User: The target is a bacterial transcriptional activator domain-containing protein from an unclassified Paenibacillus, possibly just one domain of it: MTKAVNTYQRIVELHPYHEPGYLALMEFYNRLGELSFVQEQNEKLRSLLWQDLKLTPSPKVERWYANWKRLYT

The starting binder is an antibody Fv: VH: EVQLVESGGGLVQPGGSLRLSCAASEFNFSNAVMSWVRQAPGKGLEWVSVIYMARYILYADSVKGRFTISRDNSKNTLYLQMNSLRAEDTGVYYCARDYHGQLDYWGQGTLVTVSS VL: DIQMTQSPSSLSASVGDRVTITCQASQDISDFLNWYQQKPGKAPKLLIFDADTLQTGVPSRFSASGSGTDFTFTISSLQPEDIATYYCHQYALFPTTFGQGTRLEIK

In silico complex, binder last:
């Protein structure tokens, strides 16, 4: 579990626009109960995509986060 | 509709160089993520490279150090500079728009033949 | 690197048949998998993305499912224009990789 989180952290560091890496991280942090880190990854991805590419996250990532938020608000 | 047109393919000797171009129209090229994918004759598809912007570029290991992807947003054109060409680089080269990991539009391809 | 293995490598079927192609990933790729159709002499065309979602304009006879390592692509009633090679494609990790392809012919 901890080694898997470190692996995905390195993936998003090397590939900062790669949405599968962020989604994997958010899923792992959610399983660990690290709710603030889930929000942090979503905010980081959203900010980078908009700042650099004028894109929002994919509908897949958006739906995951919206469903996740519904469970923890 | 999105259009992508590759050009610059041809016959080249091993060790030679070739520059491919991909002319883009009908979408905002400047904000688009773009990839090159190749296909050896009678074989499957192989991802070659992706460019998010000039600073963020990835290559397949088989082409690192020999191929350079670049873009000129003022001309809506994607490029692939291929140096030190080998016979195994022979194939049809496609440019494609990369939308959240989906290659949703492809050009018609341009043939590169590396032969003595 | 993630290896993608398609089965079968080729198949022959009659118009109206249900056709099934499978794709297996060498490690868990969640649902970060696309399916492409390549007709002879043409560029690939995206049919299905994220394991099960039809691209706009793709006929409803095409469908797909799967998650993790095992994925299935189905044509519910084969039409003559479906003659093509079909590729699965993972984008979970770089380098993104394609299956070897499945060549589909009409009997």
């Amino acid at each position: 579990m901890t080694k898997a989180v470190n692996t995905y952290q390195r993936i998003v560091e090397l590939h900062p626009y790669h949405e599968p890496g962020y989604l994997a991280l958010m899923e792992f942090y959610n399983r660990l109960g690290e709710l603030s880190f889930v929000q942090e990854q979503n905010e980081k991805l959203r900010s980078l995509l908009w700042q650099d590419l004028k894109l929002t996250p994919s509908p897949k990532v958006e739906r995951w986060y919206a469903n996740w938020k519904r469970l923890y608000t | 509709e999105v259009q992508l047109v590759e050009s610059g393919g041809g016959l080249v000797q091993p060790g030679g160089s070739l520059r491919l171009s991909c002319a883009a129209s009908e979408f905002n090229f400047s904000n688009a993520v773009m990839s090159w994918v190749r296909q050896a004759p009678g074989k499957g598809l192989e991802w070659v490279s992706v460019i998010y912007m000039a600073r963020y570029i990835l290559y397949a290991d088989s082409v690192k150090g020999r191929f350079t992807i670049s873009r000129d947003n003022s001309k809506n054109t994607l490029y692939l500079q291929m140096n030190s060409l080998r016979a195994e680089d022979t194939g049809v080269y496609y440019c494609a728009r990369d939308y959240h990991g989906q290659l949703d539009y492809w050009g018609q391809g341009t043939l590169v033949t590396v032969s003595s | 690197d993630i290896q993608m293995t398609q089965s079968p490598s080729s198949l022959s079927a009659s118009v109206g048949d249900r056709v099934t192609i499978t794709c297996q990933a060498s490690q868990d790729i969640s649902d970060f998998l696309n399916w492409y159709q390549q007709k002879p002499g043409k560029a690939p065309k995206l049919l299905i993305f994220d394991a099960d979602t039809l691209q706009t304009g793709v006929p409803s006879r095409f469908s797909a499912s799967g998650s993790g390592t095992d994925f299935t692509f189905t044509i519910s009633s084969l039409q003559p224009e479906d003659i093509a090679t079909y590729y699965c494609h993972q984008y979970a990790l770089f380098p993104t990789t394609f299956g070897q392809g499945t060549r589909l012919e009409i009997k």

Where do they meet?

Expert: The site spans two stretches of the target: Leu14 to Leu23, including the His15 to His18 loop, and Leu49 to Lys60, including the Leu55 to Ser58 loop. Numbering runs sequentially along each chain, with no antibody scheme. Every structure and binding effect here is computed, not measured. Each candidate is compared with the working design, the best so far.

User: What does heavy-chain p.Tyr56Asn do?

Expert: It is expected to be a much weaker binder and is dropped. In CDR-H2, Tyr56 hydrogen-bonds to the target's Leu14 backbone and His15, and lies against His15, Pro16 and Tyr17. With asparagine, the complex cannot be modelled reliably. The shorter side chain probably cannot replace the ring's reach and surface.

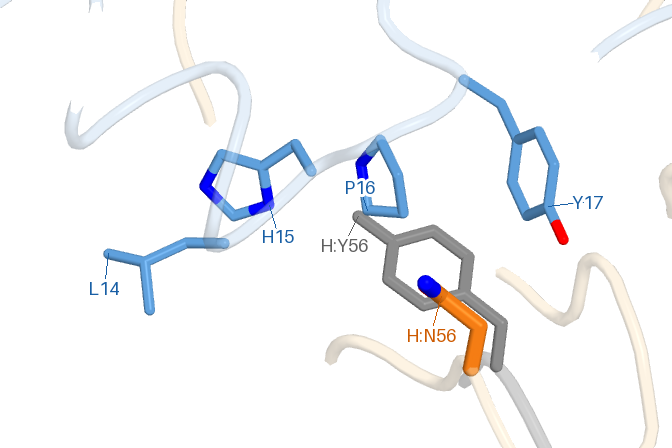
Heavy-chain p.Tyr56Asn beside target Leu14, His15, Pro16 and Tyr17, with the old side chain gray, the new one orange and the target's residues blue. Dashes in these pictures mark polar contacts in a single prediction; the text goes by what most predictions agree on, which may be fewer bonds.

User: And heavy-chain p.Tyr52Arg, in the same loop?

Expert: This greatly underperforms in silico, so Tyr52 stays. Its ring rests against the target's Tyr17, whereas the arginine candidate has no dependable placement. A flexible, charged chain may be a poor replacement for that aromatic pairing.

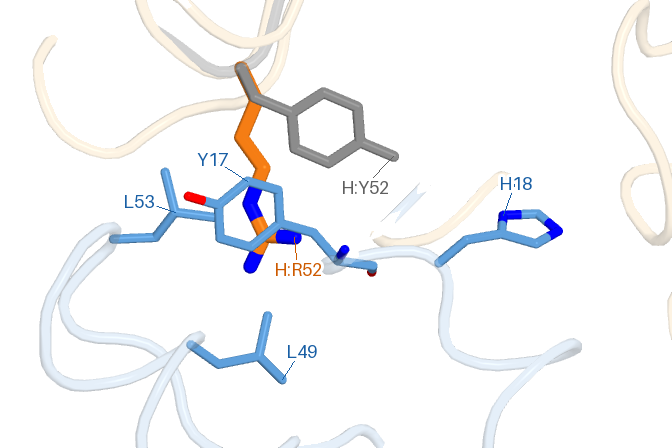
Heavy-chain p.Tyr52Arg laid onto the earlier design's pose, near target Tyr17, His18, Leu49 and Leu53.

User: What about heavy-chain p.His100Phe with light-chain p.Phe94Tyr?

Expert: The pair is predicted to diminish binding and is not kept. His100, in CDR-H3, hydrogen-bonds to the target's Glu19 and touches Pro57 and Ser58. Phenylalanine gives up that bond and Pro57, stays beside Glu19 and Ser58, and reaches Leu49 and Leu55. In CDR-L3, either ring at 94 meets the target's His15 and His18. The lost bond may matter, but this candidate cannot separate the substitutions.

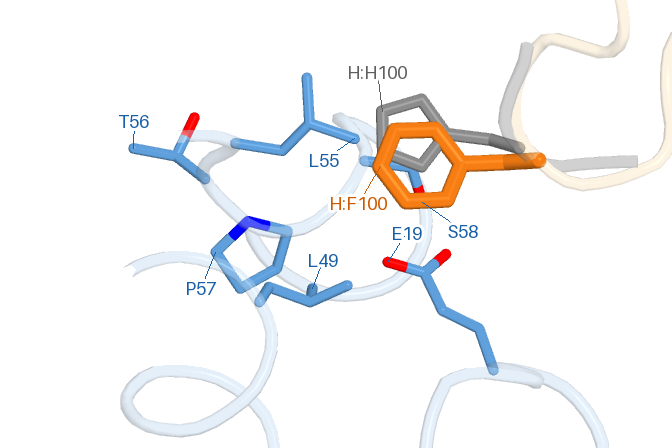
Heavy-chain p.His100Phe among target Glu19, Leu49, Leu55, Pro57 and Ser58.

User: How does light-chain p.Phe32Leu fare?

Expert: It is expected to reduce affinity sharply, and Phe32 remains. This CDR-L1 ring covers the target's Pro20, Leu23 and Lys60, while leucine no longer reaches Leu23. Both are hydrophobic, so the size and flat shape of the ring seem to count.

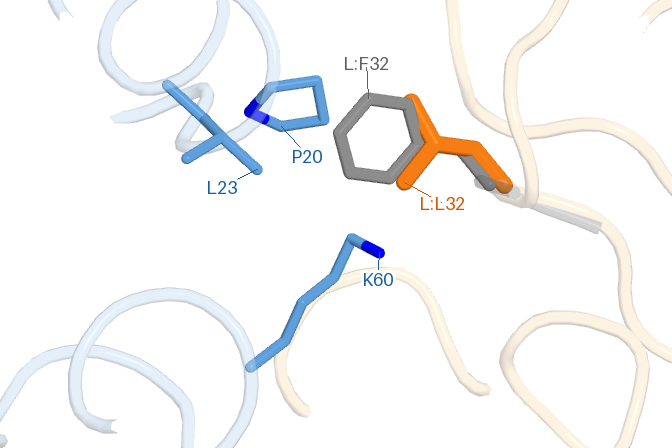
Light-chain p.Phe32Leu facing target Pro20, Leu23 and Lys60.

User: Suppose light-chain p.Phe32Leu comes with light-chain p.Asp50Ser?

Expert: The combination is predicted to be very harmful and is discarded. Besides the Phe32 ring, it removes a CDR-L2 acid that grazes the target's Lys60, and no trustworthy binding arrangement emerges. Leu32 alone already carries a large predicted penalty, so the serine's own effect is unclear.

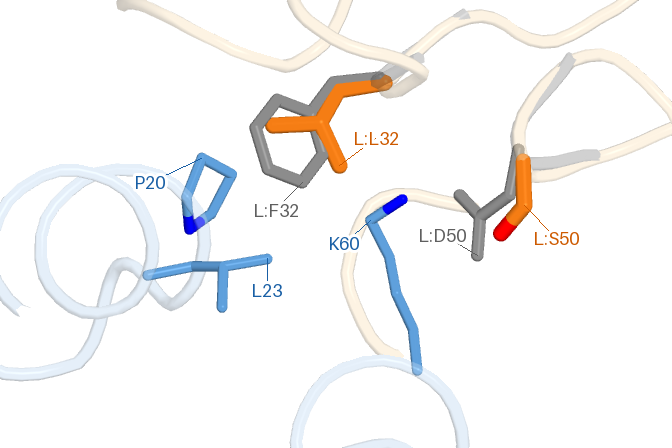
Light-chain p.Phe32Leu and p.Asp50Ser laid onto the earlier design's pose, near target Pro20, Leu23 and Lys60.

User: What happens with heavy-chain p.Met53Glu and p.His100Arg?

Expert: A much weaker binder is expected, so neither is adopted. Met53, in CDR-H2, lies against the target's Tyr17 and Asp52, and His100 bonds to the target's Glu19. The candidate's position on the target is uncertain. Glutamate might be repelled by Asp52, or arginine might be too long for the histidine's space.

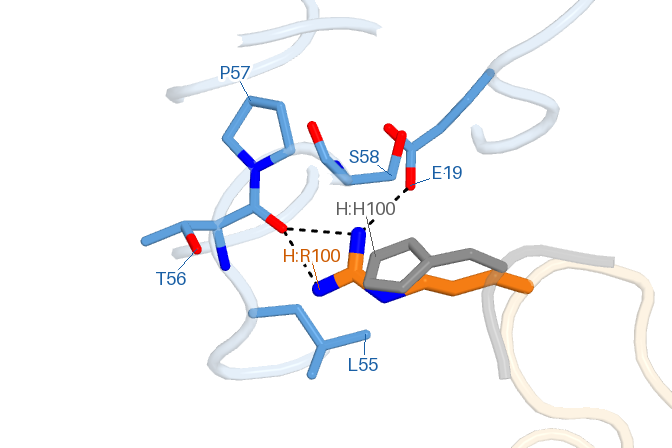
Heavy-chain p.His100Arg near target Glu19, Leu55, Pro57 and Ser58.

User: And heavy-chain p.Ala32Pro?

Expert: This is predicted to boost binding and becomes the working design. Ala32, in CDR-H1, makes no lasting contact, but proline settles against the target's Leu53 and Leu55. Its nonpolar ring suits those leucines and may also stiffen the loop. Elsewhere, heavy-chain Arg55 gains a salt bridge to the target's Asp52, while light-chain Tyr91 loses a backbone hydrogen bond to the target's His18.

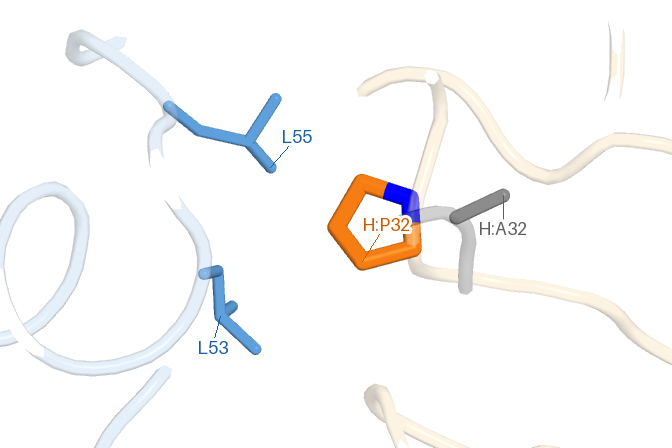
Heavy-chain p.Ala32Pro beside target Leu53 and Leu55.

User: What comes of heavy-chain p.Met53Gly with p.His100Phe?

Expert: The pair outperforms the working design in silico, and both carry forward. Met53 by now rests on the target's Leu53, which glycine only brushes. Phe100 trades the hydrogen bond to the target's Glu19 for contact with Leu49 and Leu55, still touching Glu19, Pro57 and Ser58. Heavy-chain Arg55 and Tyr56 lose some packing against the target's Asp52 and His15, respectively.

Covering the leucines plausibly helps, but neither substitution is isolated. Phe100 also appears in an earlier candidate that underperforms in silico, so its value may depend on its surroundings.

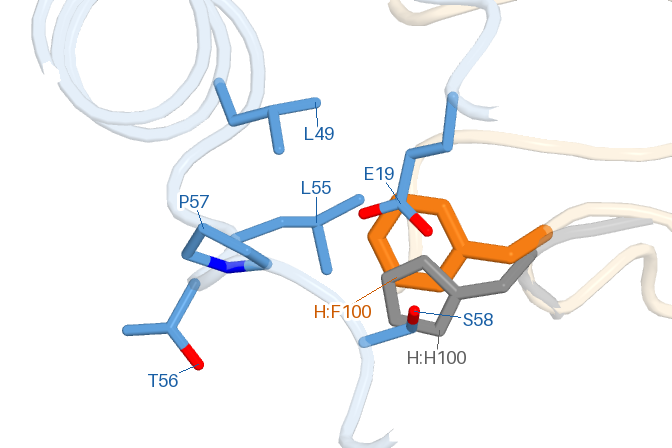
Heavy-chain p.His100Phe with target Glu19, Leu49, Leu55, Pro57 and Ser58.

User: What does light-chain p.Phe94Tyr do alone?

Expert: It is predicted to be harmless but no help, so Phe94 stays. Both rings lie against the target's His15 and His18, and the added hydroxyl finds no hydrogen bond across the interface. Heavy-chain Pro32 loses touch with the target's Leu53, without evident cost.

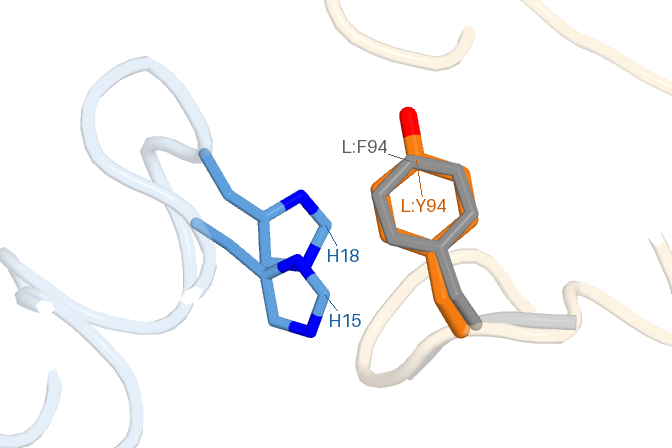
Light-chain p.Phe94Tyr beside target His15 and His18.

User: And light-chain p.Thr96Gln?

Expert: Affinity is expected to stay about the same, and the working design stands. Neither residue at this CDR-L3 position holds a contact with the target, which probably explains the indifference.

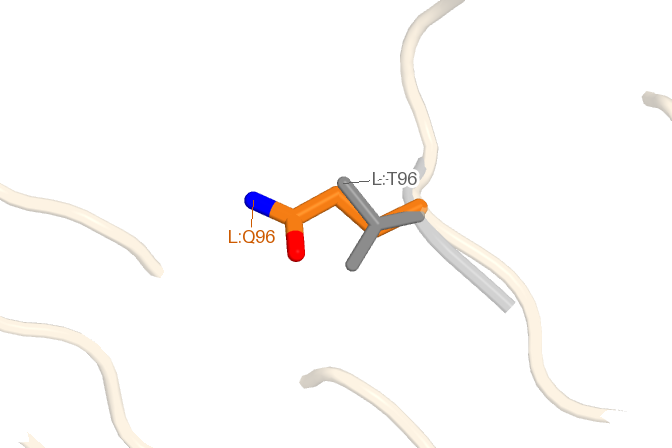
Light-chain p.Thr96Gln, with no target residue close enough to be drawn.

User: How about heavy-chain p.Pro32Ser with light-chain p.Phe94Tyr?

Expert: This candidate is expected to be a weaker binder and is set aside. Serine loses proline's hold on the target's Leu53 and Leu55, while Tyr94 keeps the contacts with the target's His15 and His18. Since Tyr94 alone is neutral in this design, the small, polar serine is the likely cause.

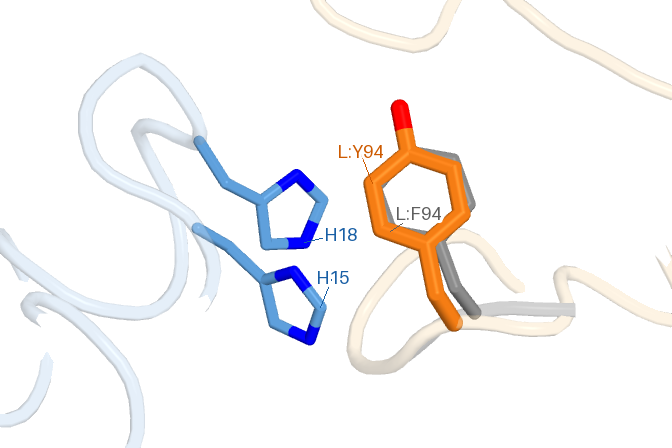
Light-chain p.Phe94Tyr facing target His15 and His18.

User: What about heavy-chain p.Tyr99Trp with light-chain p.Asp31Asn?

Expert: Together they are predicted to diminish binding, and neither is retained. Tyr99, in CDR-H3, sits against the target's Pro59, whereas the bulkier tryptophan merely skims Leu55. In CDR-L1, neutral Asn31 turns a salt bridge with the target's Lys60 into a hydrogen bond, although light-chain Asp50 picks up a bridge to that lysine. Either the lost packing or the lost charge could be responsible.

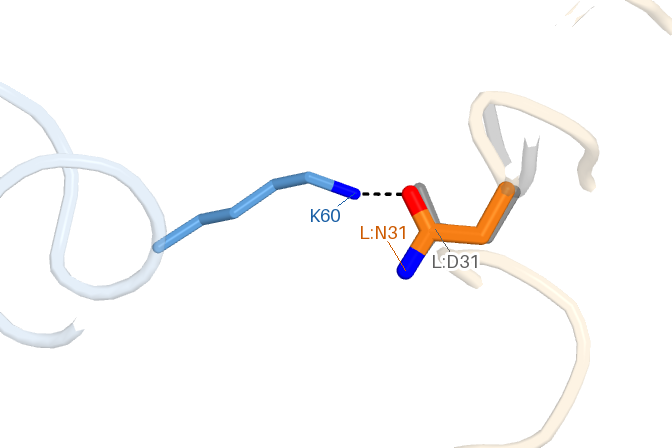
Light-chain p.Asp31Asn beside target Lys60.

User: And heavy-chain p.Pro32Glu with light-chain p.Asp50Leu?

Expert: They are expected to reduce affinity greatly and are rejected. Glu32 leaves the target's Leu53 and Leu55, though heavy-chain Asn31 comes to touch Leu53. Light-chain Leu50 contacts the target's Lys60, as aspartate does in the working design, but offers no opposite charge. Placing an acid near leucines and removing one near a lysine could both contribute.

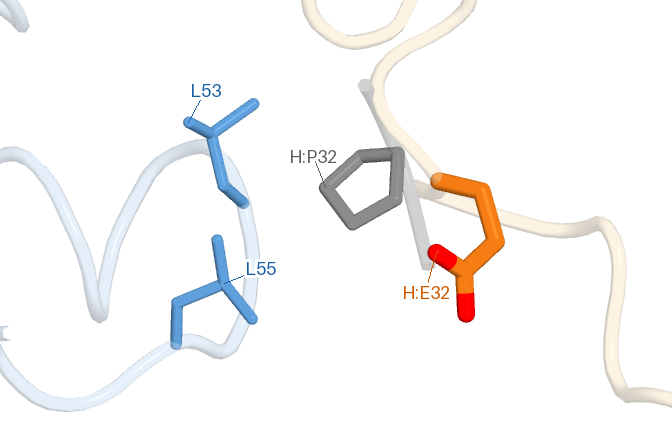
Heavy-chain p.Pro32Glu near target Leu53 and Leu55.

User: What follows from heavy-chain p.Leu58Ile with light-chain p.Tyr91Phe?

Expert: The pair performs about equally in silico, so the working design is unchanged. In CDR-H2, isoleucine meets the target's His15 just as leucine does. In CDR-L3, either ring at 91 lies on the target's Pro20. That position's hydrogen bond to the target's His18, present again in the working design, uses the binder's backbone and so needs no hydroxyl.

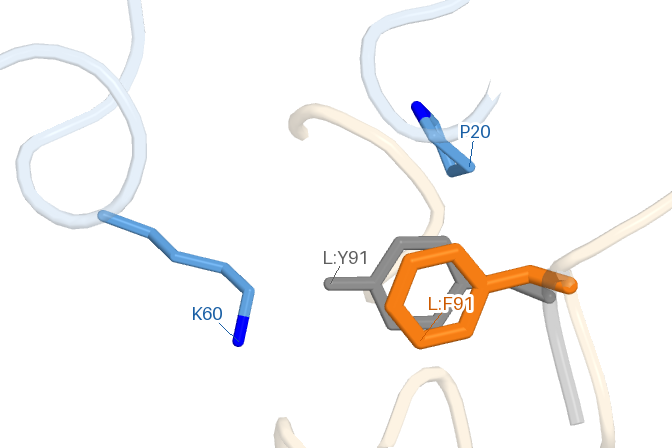
Light-chain p.Tyr91Phe with target Pro20 and Lys60.

User: And heavy-chain p.Tyr99Phe?

Expert: It is predicted to be harmless, with no gain, and Tyr99 remains. Phenylalanine preserves the contact with the target's Pro59, suggesting that the ring does the work and the hydroxyl adds little.

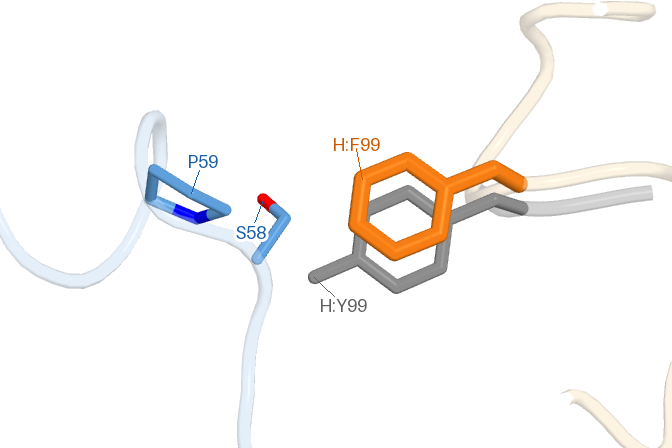
Heavy-chain p.Tyr99Phe beside target Ser58 and Pro59.

User: What do heavy-chain p.Asp98Asn and light-chain p.Leu93Lys do?

Expert: They are expected to enhance affinity, and both join the working design. The contacts do not explain why. Position 98, in CDR-H3, has no stable target contact before or after, and position 93, in CDR-L3, only grazes the target's His18 either way. Both make the binder more positive, so longer-range electrostatics is a possibility, but neither can be credited separately.

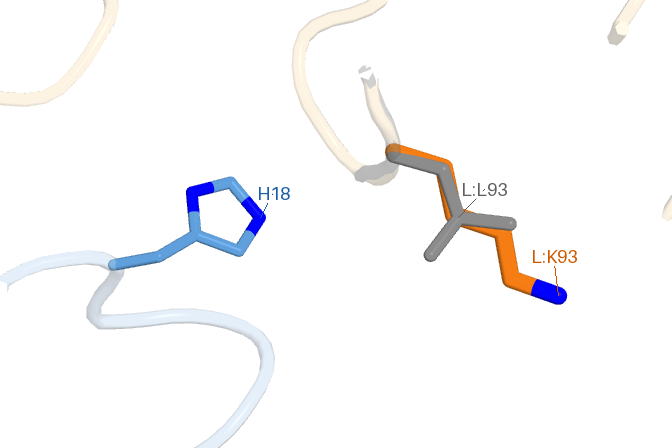
Light-chain p.Leu93Lys near target His18.

User: How do heavy-chain p.Pro32Asp and p.Val33Tyr fare?

Expert: This candidate underperforms by a wide margin in silico and is not kept. Asp32 loses the target's Leu53 and Leu55. Val33 lightly touches those leucines, while Tyr33 brushes the target's Tyr17 instead, and heavy-chain Phe100 also loses Leu55. Light-chain Asp50 gains a salt bridge to the target's Lys60, and light-chain Lys93 reaches the target's Ile11. Uncovering the leucines probably outweighs these gains, though the blame cannot be divided.

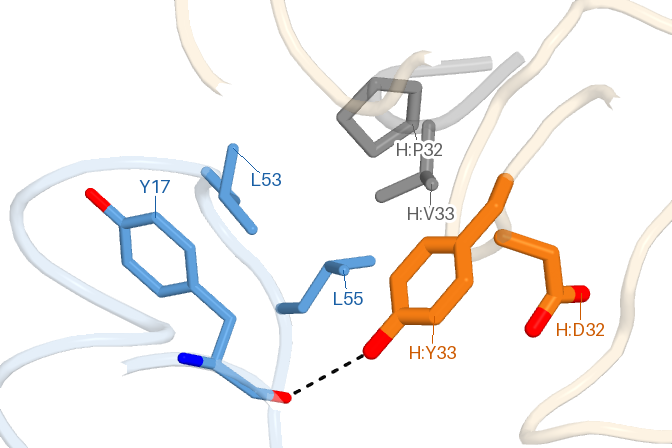
Heavy-chain p.Val33Tyr and p.Pro32Asp near target Tyr17, Leu53 and Leu55.

User: Which design comes out best overall?

Expert: The one with heavy-chain p.Ala32Pro, p.Met53Gly, p.Asp98Asn and p.His100Phe, plus light-chain p.Leu93Lys. It is expected to be a far stronger binder than the starting antibody, and its interface is modelled with confidence.

Its sequences are: VH: EVQLVESGGGLVQPGGSLRLSCAASEFNFSNPVMSWVRQAPGKGLEWVSVIYGARYILYADSVKGRFTISRDNSKNTLYLQMNSLRAEDTGVYYCARNYFGQLDYWGQGTLVTVSS VL: DIQMTQSPSSLSASVGDRVTITCQASQDISDFLNWYQQKPGKAPKLLIFDADTLQTGVPSRFSASGSGTDFTFTISSLQPEDIATYYCHQYAKFPTTFGQGTRLEIK

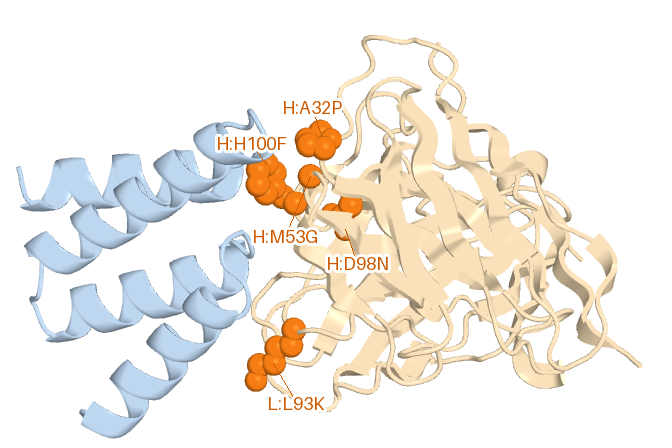
The whole final complex, with the target pale blue, the binder pale orange and side chains that differ from the start as orange spheres.

User: What does this target want from a binder?

Expert: The predictions favor nonpolar cover for the target's Leu49, Leu53 and Leu55. Heavy-chain Pro32 has the clearest support, while Phe100 is favored only in a design that also has Pro32 and Gly53.

They also favor aromatic rings elsewhere: heavy-chain Tyr52 and Tyr56 around the target's Tyr17, with Tyr56 hydrogen-bonding to Leu14 and His15, and light-chain Phe32 over the target's Pro20, Leu23 and Lys60. Light-chain Asp31 supplies an opposite charge for that lysine, and the light-chain Ala92 backbone bonds to the target's His18. Phenylalanine or tyrosine appears acceptable at heavy-chain 99 and light-chain 91 and 94, as does leucine or isoleucine at heavy-chain 58. Heavy-chain Asn98 and light-chain Lys93 are favored as a pair, for unclear reasons.

The predictions argue against giving up the rings at heavy-chain 52 and 56 or light-chain 32. With less certainty, since these substitutions come in pairs, they also disfavor polar or acidic residues at heavy-chain 32 and removing the light-chain acids near the target's Lys60.